# A nanobody against the excisionase Xis

An isoleucine sits between a serine and an asparagine on a loop of the excisionase Xis from the Citrobacter freundii complex. That loop, a neighboring helical face and a histidine-rich tail form the site addressed here. All structures and binding changes are a model's predictions, and none is measured.

Target sequence: MTTIDDDVWMTTQQICSHLAISARTLERYRKRSINPFPPPDFYCCGASNKWRKKQLIEWQNVESELCKSHKKHHFCKTTK

Starting nanobody: QVQLQESGGGSVQPGGSLTLSCAASGYTDGIIFMGWFRQAPGKENEGVAAIYSENGRTTYADSVKGRFTISRDNAKDTVYLRMNSLKPEDTAIYYCASVTRTGEKYGVKVYWGQGTQVTVSS

Numbering runs sequentially along each chain, without an antibody scheme. Every replacement is in the nanobody, and each variant is compared with the reference, the best design so far.

## The helical face and its neighboring loop

What happens with histidine in place of Tyr106 and asparagine in place of Val108? The pair is predicted to diminish binding. In CDR3, histidine keeps tyrosine's hydrogen bonds to Xis Asp6 and Asn61 but stops packing against Asp6, Lys54 and Glu58, while asparagine loses Xis Glu65. The nanobody's Arg101 gains a salt bridge to Xis Glu58, which apparently cannot offset the thinner packing.

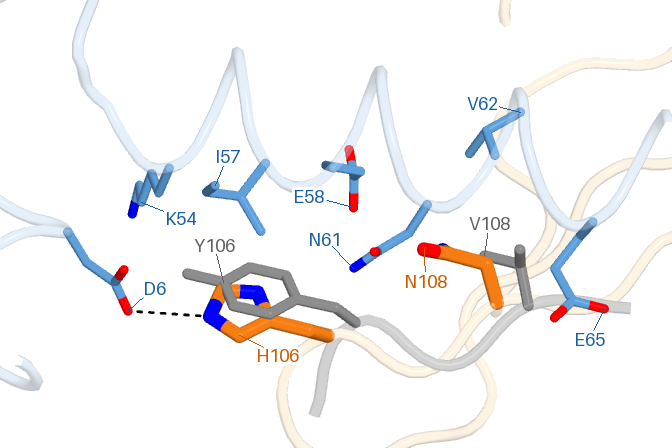
Histidine at 106 and asparagine at 108 near Xis Asp6, Ile57 and Val62, with old side chains gray, new ones orange and target residues blue. In every panel, a dashed line is a polar contact in that particular model; the description keeps to bonds found in a majority of the models.

How does the nanobody fare with tyrosine in place of Phe33, valine in place of Tyr52, proline in place of Arg57 and phenylalanine in place of Val99? This is computed to be unfavorable. Phe99 reaches Xis Leu66 and Pro57 meets Xis Pro39, but Tyr33 leaves the target's Ile34 and Val62 for Asn35 and Pro36. The nanobody's Thr59 also loses its hydrogen bond to the Xis Ser33 backbone, suggesting a disturbed grip on the loop.

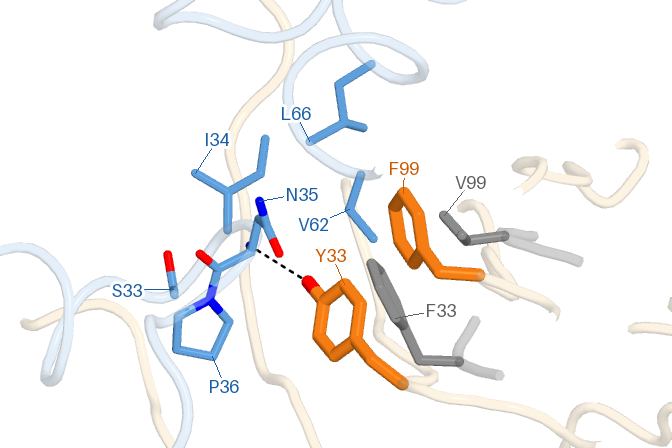
Tyrosine at 33 and phenylalanine at 99 with Xis Ile34, Asn35, Val62 and Leu66.

What about tyrosine in place of Phe33, glycine in place of Thr59, phenylalanine in place of Tyr106 and leucine in place of Val108? Predicted binding is greatly diminished. The original residues touch both loop and helix, and the model finds no reliable arrangement without them, so the cause cannot be traced.

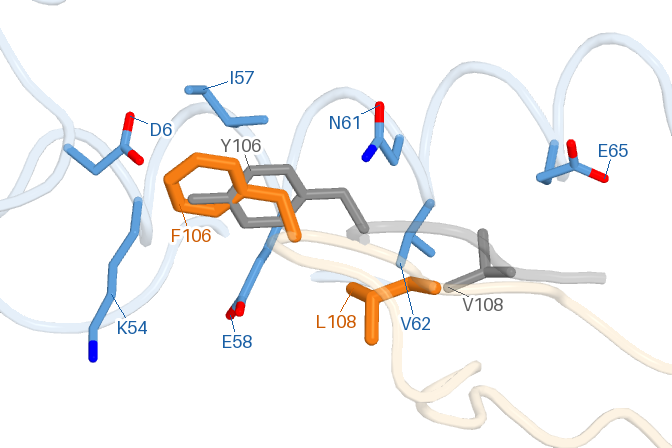
Phenylalanine at 106 and leucine at 108 with Xis Asp6, Ile57 and Val62.

What follows from isoleucine in place of Ala50, leucine in place of Arg57, phenylalanine in place of Thr59 and aspartate in place of Tyr106? The set is predicted to diminish binding. Asp106 gives up most of tyrosine's packing and brings a negative charge near Xis Asp6, a likely repulsion. Phe59 rests on Xis Pro36 but forfeits the bond to Ser33.

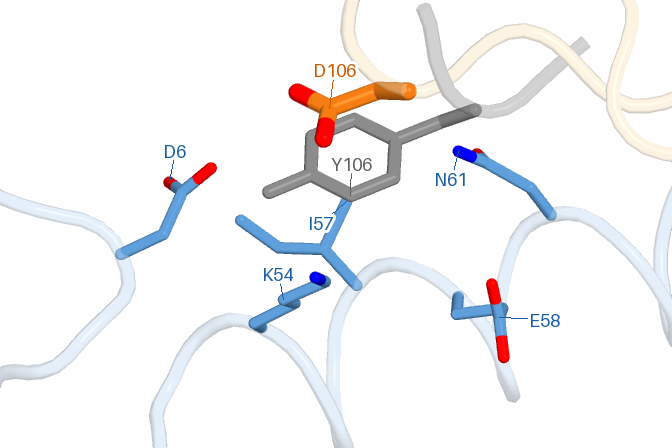
Aspartate at 106 with Xis Asp6, Lys54 and Glu58.

## Around the CDR2 and CDR3 contacts

What comes of tryptophan in place of Tyr52 and phenylalanine in place of Tyr106? Predicted binding is about unchanged. Trp52 settles against Xis Pro36. Phe106 cannot hydrogen-bond to Xis Asp6, yet still lies against Asp6, Lys54 and Ile57. The ring may matter more than its hydroxyl, although Trp52 could be masking a loss.

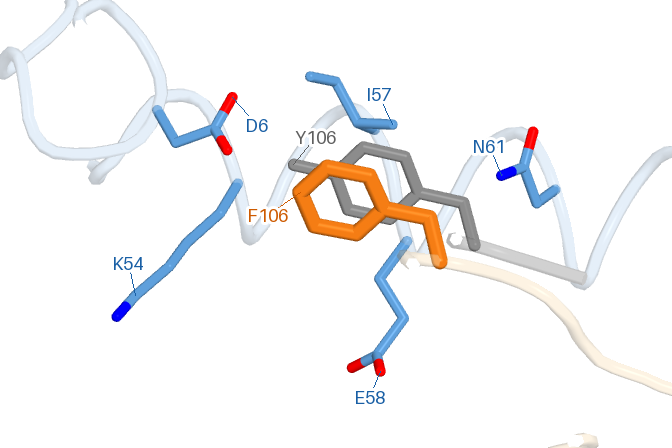
Phenylalanine at 106 with Xis Asp6, Lys54 and Ile57.

And leucine in place of Tyr52, on its own? It is computed to be neutral. Tyrosine only grazes Xis Asn35 and Pro36 and leucine makes no lasting contact, so there seems little to lose.

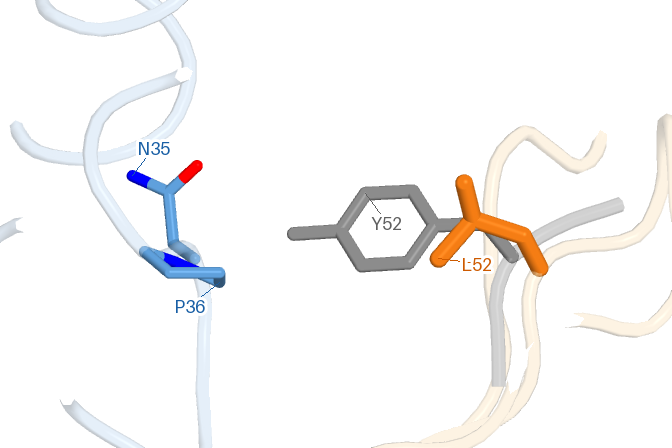
Leucine at 52 with Xis Asn35 and Pro36.

What is the effect of asparagine in place of Gly30, glutamate in place of Thr58, isoleucine in place of Thr102 and tyrosine in place of Glu104? Binding is predicted to stay about level. None of these positions steadily touches Xis, before or after. The nanobody's Arg101 again pairs with Xis Glu58, without evident benefit.

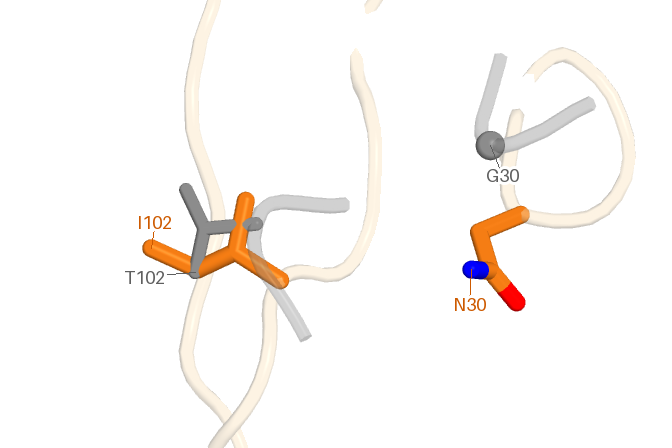
Asparagine at 30 and isoleucine at 102, with no target residue close enough to draw.

How does threonine in place of Lys105 do? The computed effect is negligible. A salt bridge to Xis Asp6 disappears, but charge pairs at an interface's edge often contribute little because water competes for both partners.

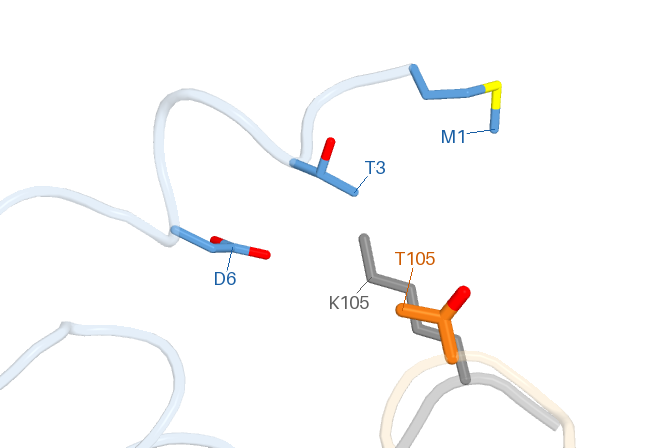
Threonine at 105 with Xis Met1, Thr3 and Asp6.

## Between Xis Ile34 and Val62

What results from tyrosine in place of Phe33, isoleucine in place of Thr59, tryptophan in place of Tyr106 and threonine in place of Val110? The combination is computed to be unfavorable. Val110 normally rests on Xis Glu65, Leu66 and Ser69, so this alters the interface from end to end. The placement becomes too uncertain to read new contacts.

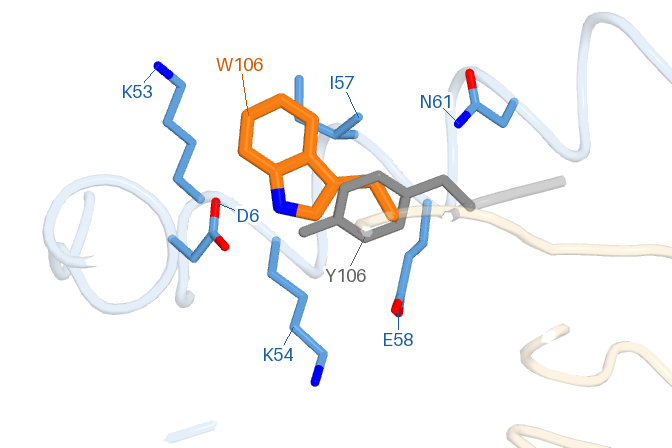
Tryptophan at 106 with Xis Asp6, Lys54, Ile57 and Asn61.

What does tryptophan in place of Ala50 do alone? It is predicted to diminish binding. Alanine in this CDR2 position scarcely reaches the target loop. Tryptophan hydrogen-bonds to the Xis Ser33 backbone but gains no packing, and the nanobody's Phe33 loses Xis Ile34. With these neighbors, the ring seems to displace a contact without making up for it.

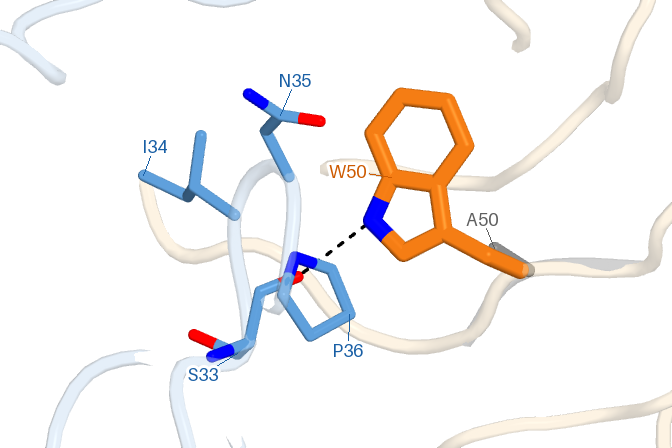
Tryptophan at 50 with Xis Ser33 to Pro36, the old binder laid onto the new pose.

What about phenylalanine in place of Val108? It is predicted to boost binding, and this variant becomes the reference. Valine touches Xis Val62 and Glu65, whereas the ring spreads over Glu58, Asn61 and Val62. Broader coverage of the helix is the likely reason. The salt bridge from Arg101 to Xis Glu58 also forms, but it has appeared before without any gain.

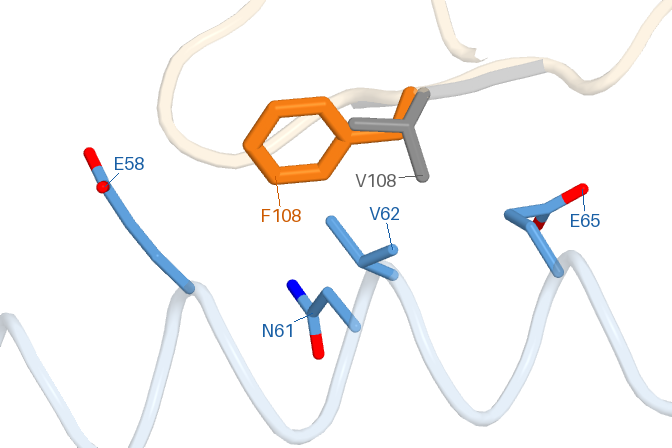
Phenylalanine at 108 with Xis Glu58, Asn61, Val62 and Glu65.

Where do histidine in place of Phe33 and alanine in place of Lys109 lead? They are computed to be strongly unfavorable, leaving no trustworthy pose. Lys109 only brushes Xis Glu65, so suspicion falls on the more polar ring at 33, facing the greasy Xis Ile34 and Val62, though neither change is tested alone.

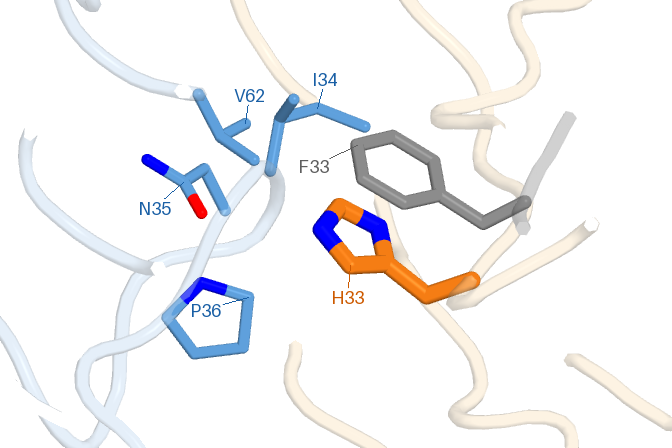
Histidine at 33 with Xis Ile34, Asn35 and Val62.

What happens with glutamine in place of Ile32, tryptophan in place of Arg57, lysine in place of Arg101 and tryptophan in place of Tyr106? Binding is predicted to diminish. Gln32 hydrogen-bonds to Xis Glu58 and Trp57 meets Xis Pro36. However, Lys101 drops the salt bridge to Glu58, and Trp106 loses the hydrogen bonds to Xis Asp6 and Asn61. Those losses may outweigh the gains.

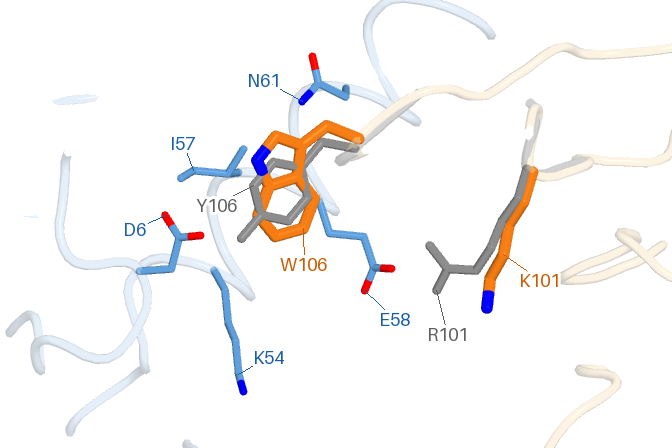
Tryptophan at 106 and lysine at 101 with Xis Asp6, Glu58 and Asn61.

How do tyrosine in place of Phe33 and isoleucine in place of Thr59 fare together? They are computed to be unfavorable. Tyr33 merely skims the target, and Ile59 trades the hydrogen bond to Xis Ser33 for contact with Pro36. The nanobody's Tyr52 also loses a bond it makes in this reference to the Xis Asn35 backbone. The hold on the loop appears to slacken.

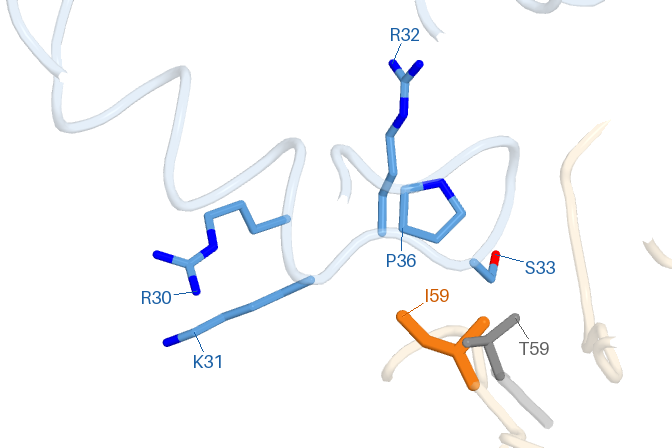
Isoleucine at 59 with Xis Arg32, Ser33 and Pro36.

And isoleucine in place of Phe33 with leucine in place of Phe108? Predicted binding diminishes sharply, and no dependable pose emerges. Both original rings lie against Xis Val62, and smaller, branched side chains may fail to cover that surface.

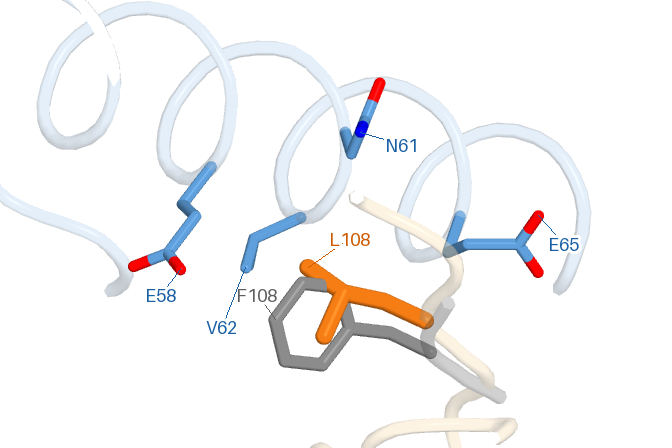
Leucine at 108 with Xis Glu58, Asn61 and Val62.

## The CDR1 and CDR2 side

What comes of leucine in place of Ile32 and arginine in place of Tyr52? The pair is predicted to boost binding and is carried into the reference. Arg52 gives up tyrosine's contacts with Xis Asn35 and Pro36, and both new residues only lightly touch Xis Glu58. A positive charge near that acid may help, but the contacts do not clearly explain the gain.

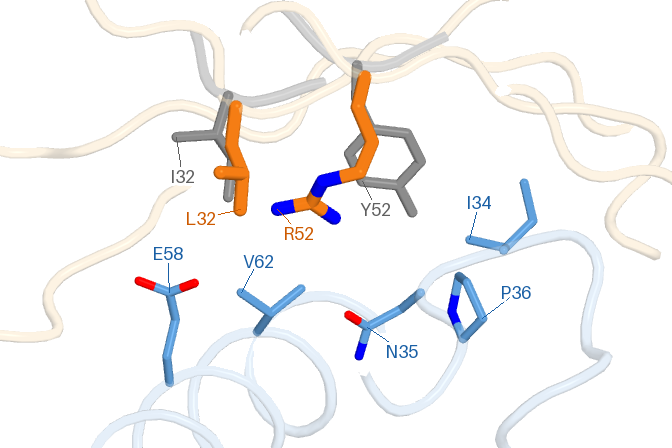
Arginine at 52 and leucine at 32 with Xis Asn35, Pro36 and Glu58.

What about tryptophan in place of Ala50, alanine in place of Ser53, aspartate in place of Glu54 and serine in place of Thr59? This variant is computed to be favorable and becomes the reference. Trp50 now packs against Xis Ile34, Asn35 and Leu66, taking over the loop from the nanobody's Phe33. Ser59 retains the bond to Xis Ser33, though the nanobody's Gly47 loses its own. Arg52 forms a salt bridge with Xis Glu58, and positions 53 and 54 stay clear of the target.

Since tryptophan alone was unfavorable earlier, context seems to matter. The smaller serine or the previously adopted replacements may let the ring settle, but no variant separates these effects.

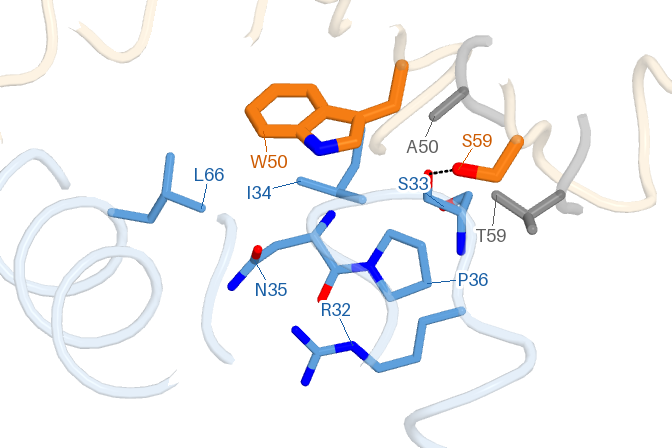
Tryptophan at 50 and serine at 59 with Xis Ser33, Ile34, Asn35 and Leu66.

What follows from asparagine in place of Leu32, histidine in place of Trp50, aspartate in place of Lys105 and valine in place of Tyr106? They are predicted to diminish binding severely. No confident arrangement remains to inspect, but shrinking two large rings and putting an acid near Xis Asp6 are plausible causes.

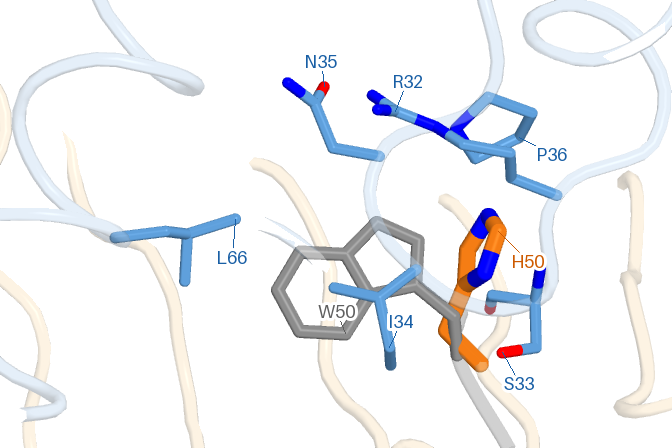
Histidine at 50 with Xis Ile34, Asn35 and Leu66.

## The whole interface

The best design carries Leu32, Trp50, Arg52, Ala53, Asp54, Ser59 and Phe108. It is predicted to bind far better than the start, with moderate confidence in the modelled interface.

Final nanobody: QVQLQESGGGSVQPGGSLTLSCAASGYTDGILFMGWFRQAPGKENEGVAWIRADNGRTSYADSVKGRFTISRDNAKDTVYLRMNSLKPEDTAIYYCASVTRTGEKYGFKVYWGQGTQVTVSS

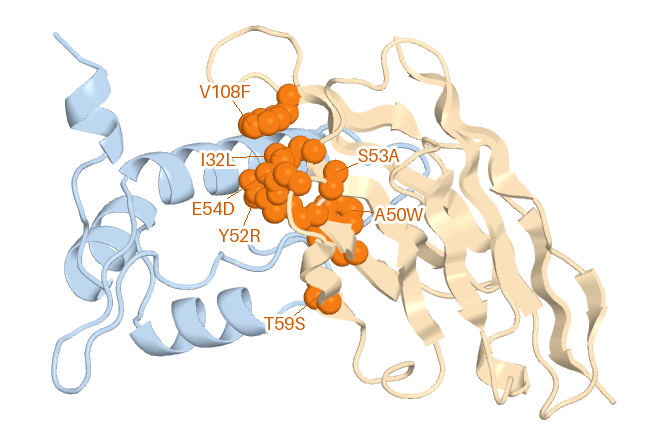
The final complex, with Xis pale blue, the nanobody pale orange and side chains that differ from the start as orange spheres.

On the helical face, the predictions favor aromatic rings: tyrosine or perhaps phenylalanine at 106 against Xis Lys54 and Ile57, and phenylalanine at 108 and 33 against Xis Val62. Arginines at 52 and 101 complement Xis Glu58, while the charge at 105 appears dispensable.

At the target loop, they favor serine or threonine at 59 for bonding to the Xis Ser33 backbone, and tryptophan at 50 over Xis Ile34 and Leu66, though only with the final design's other replacements present. The nanobody's Phe37 also rests on Ile34, and its Asn45, Tyr95 and Trp112 meet Xis His73, but these framework positions are untested.

The predictions argue against small or acidic residues at 106, greasy ones at 59, and replacing Phe33, although all that evidence comes from combined changes.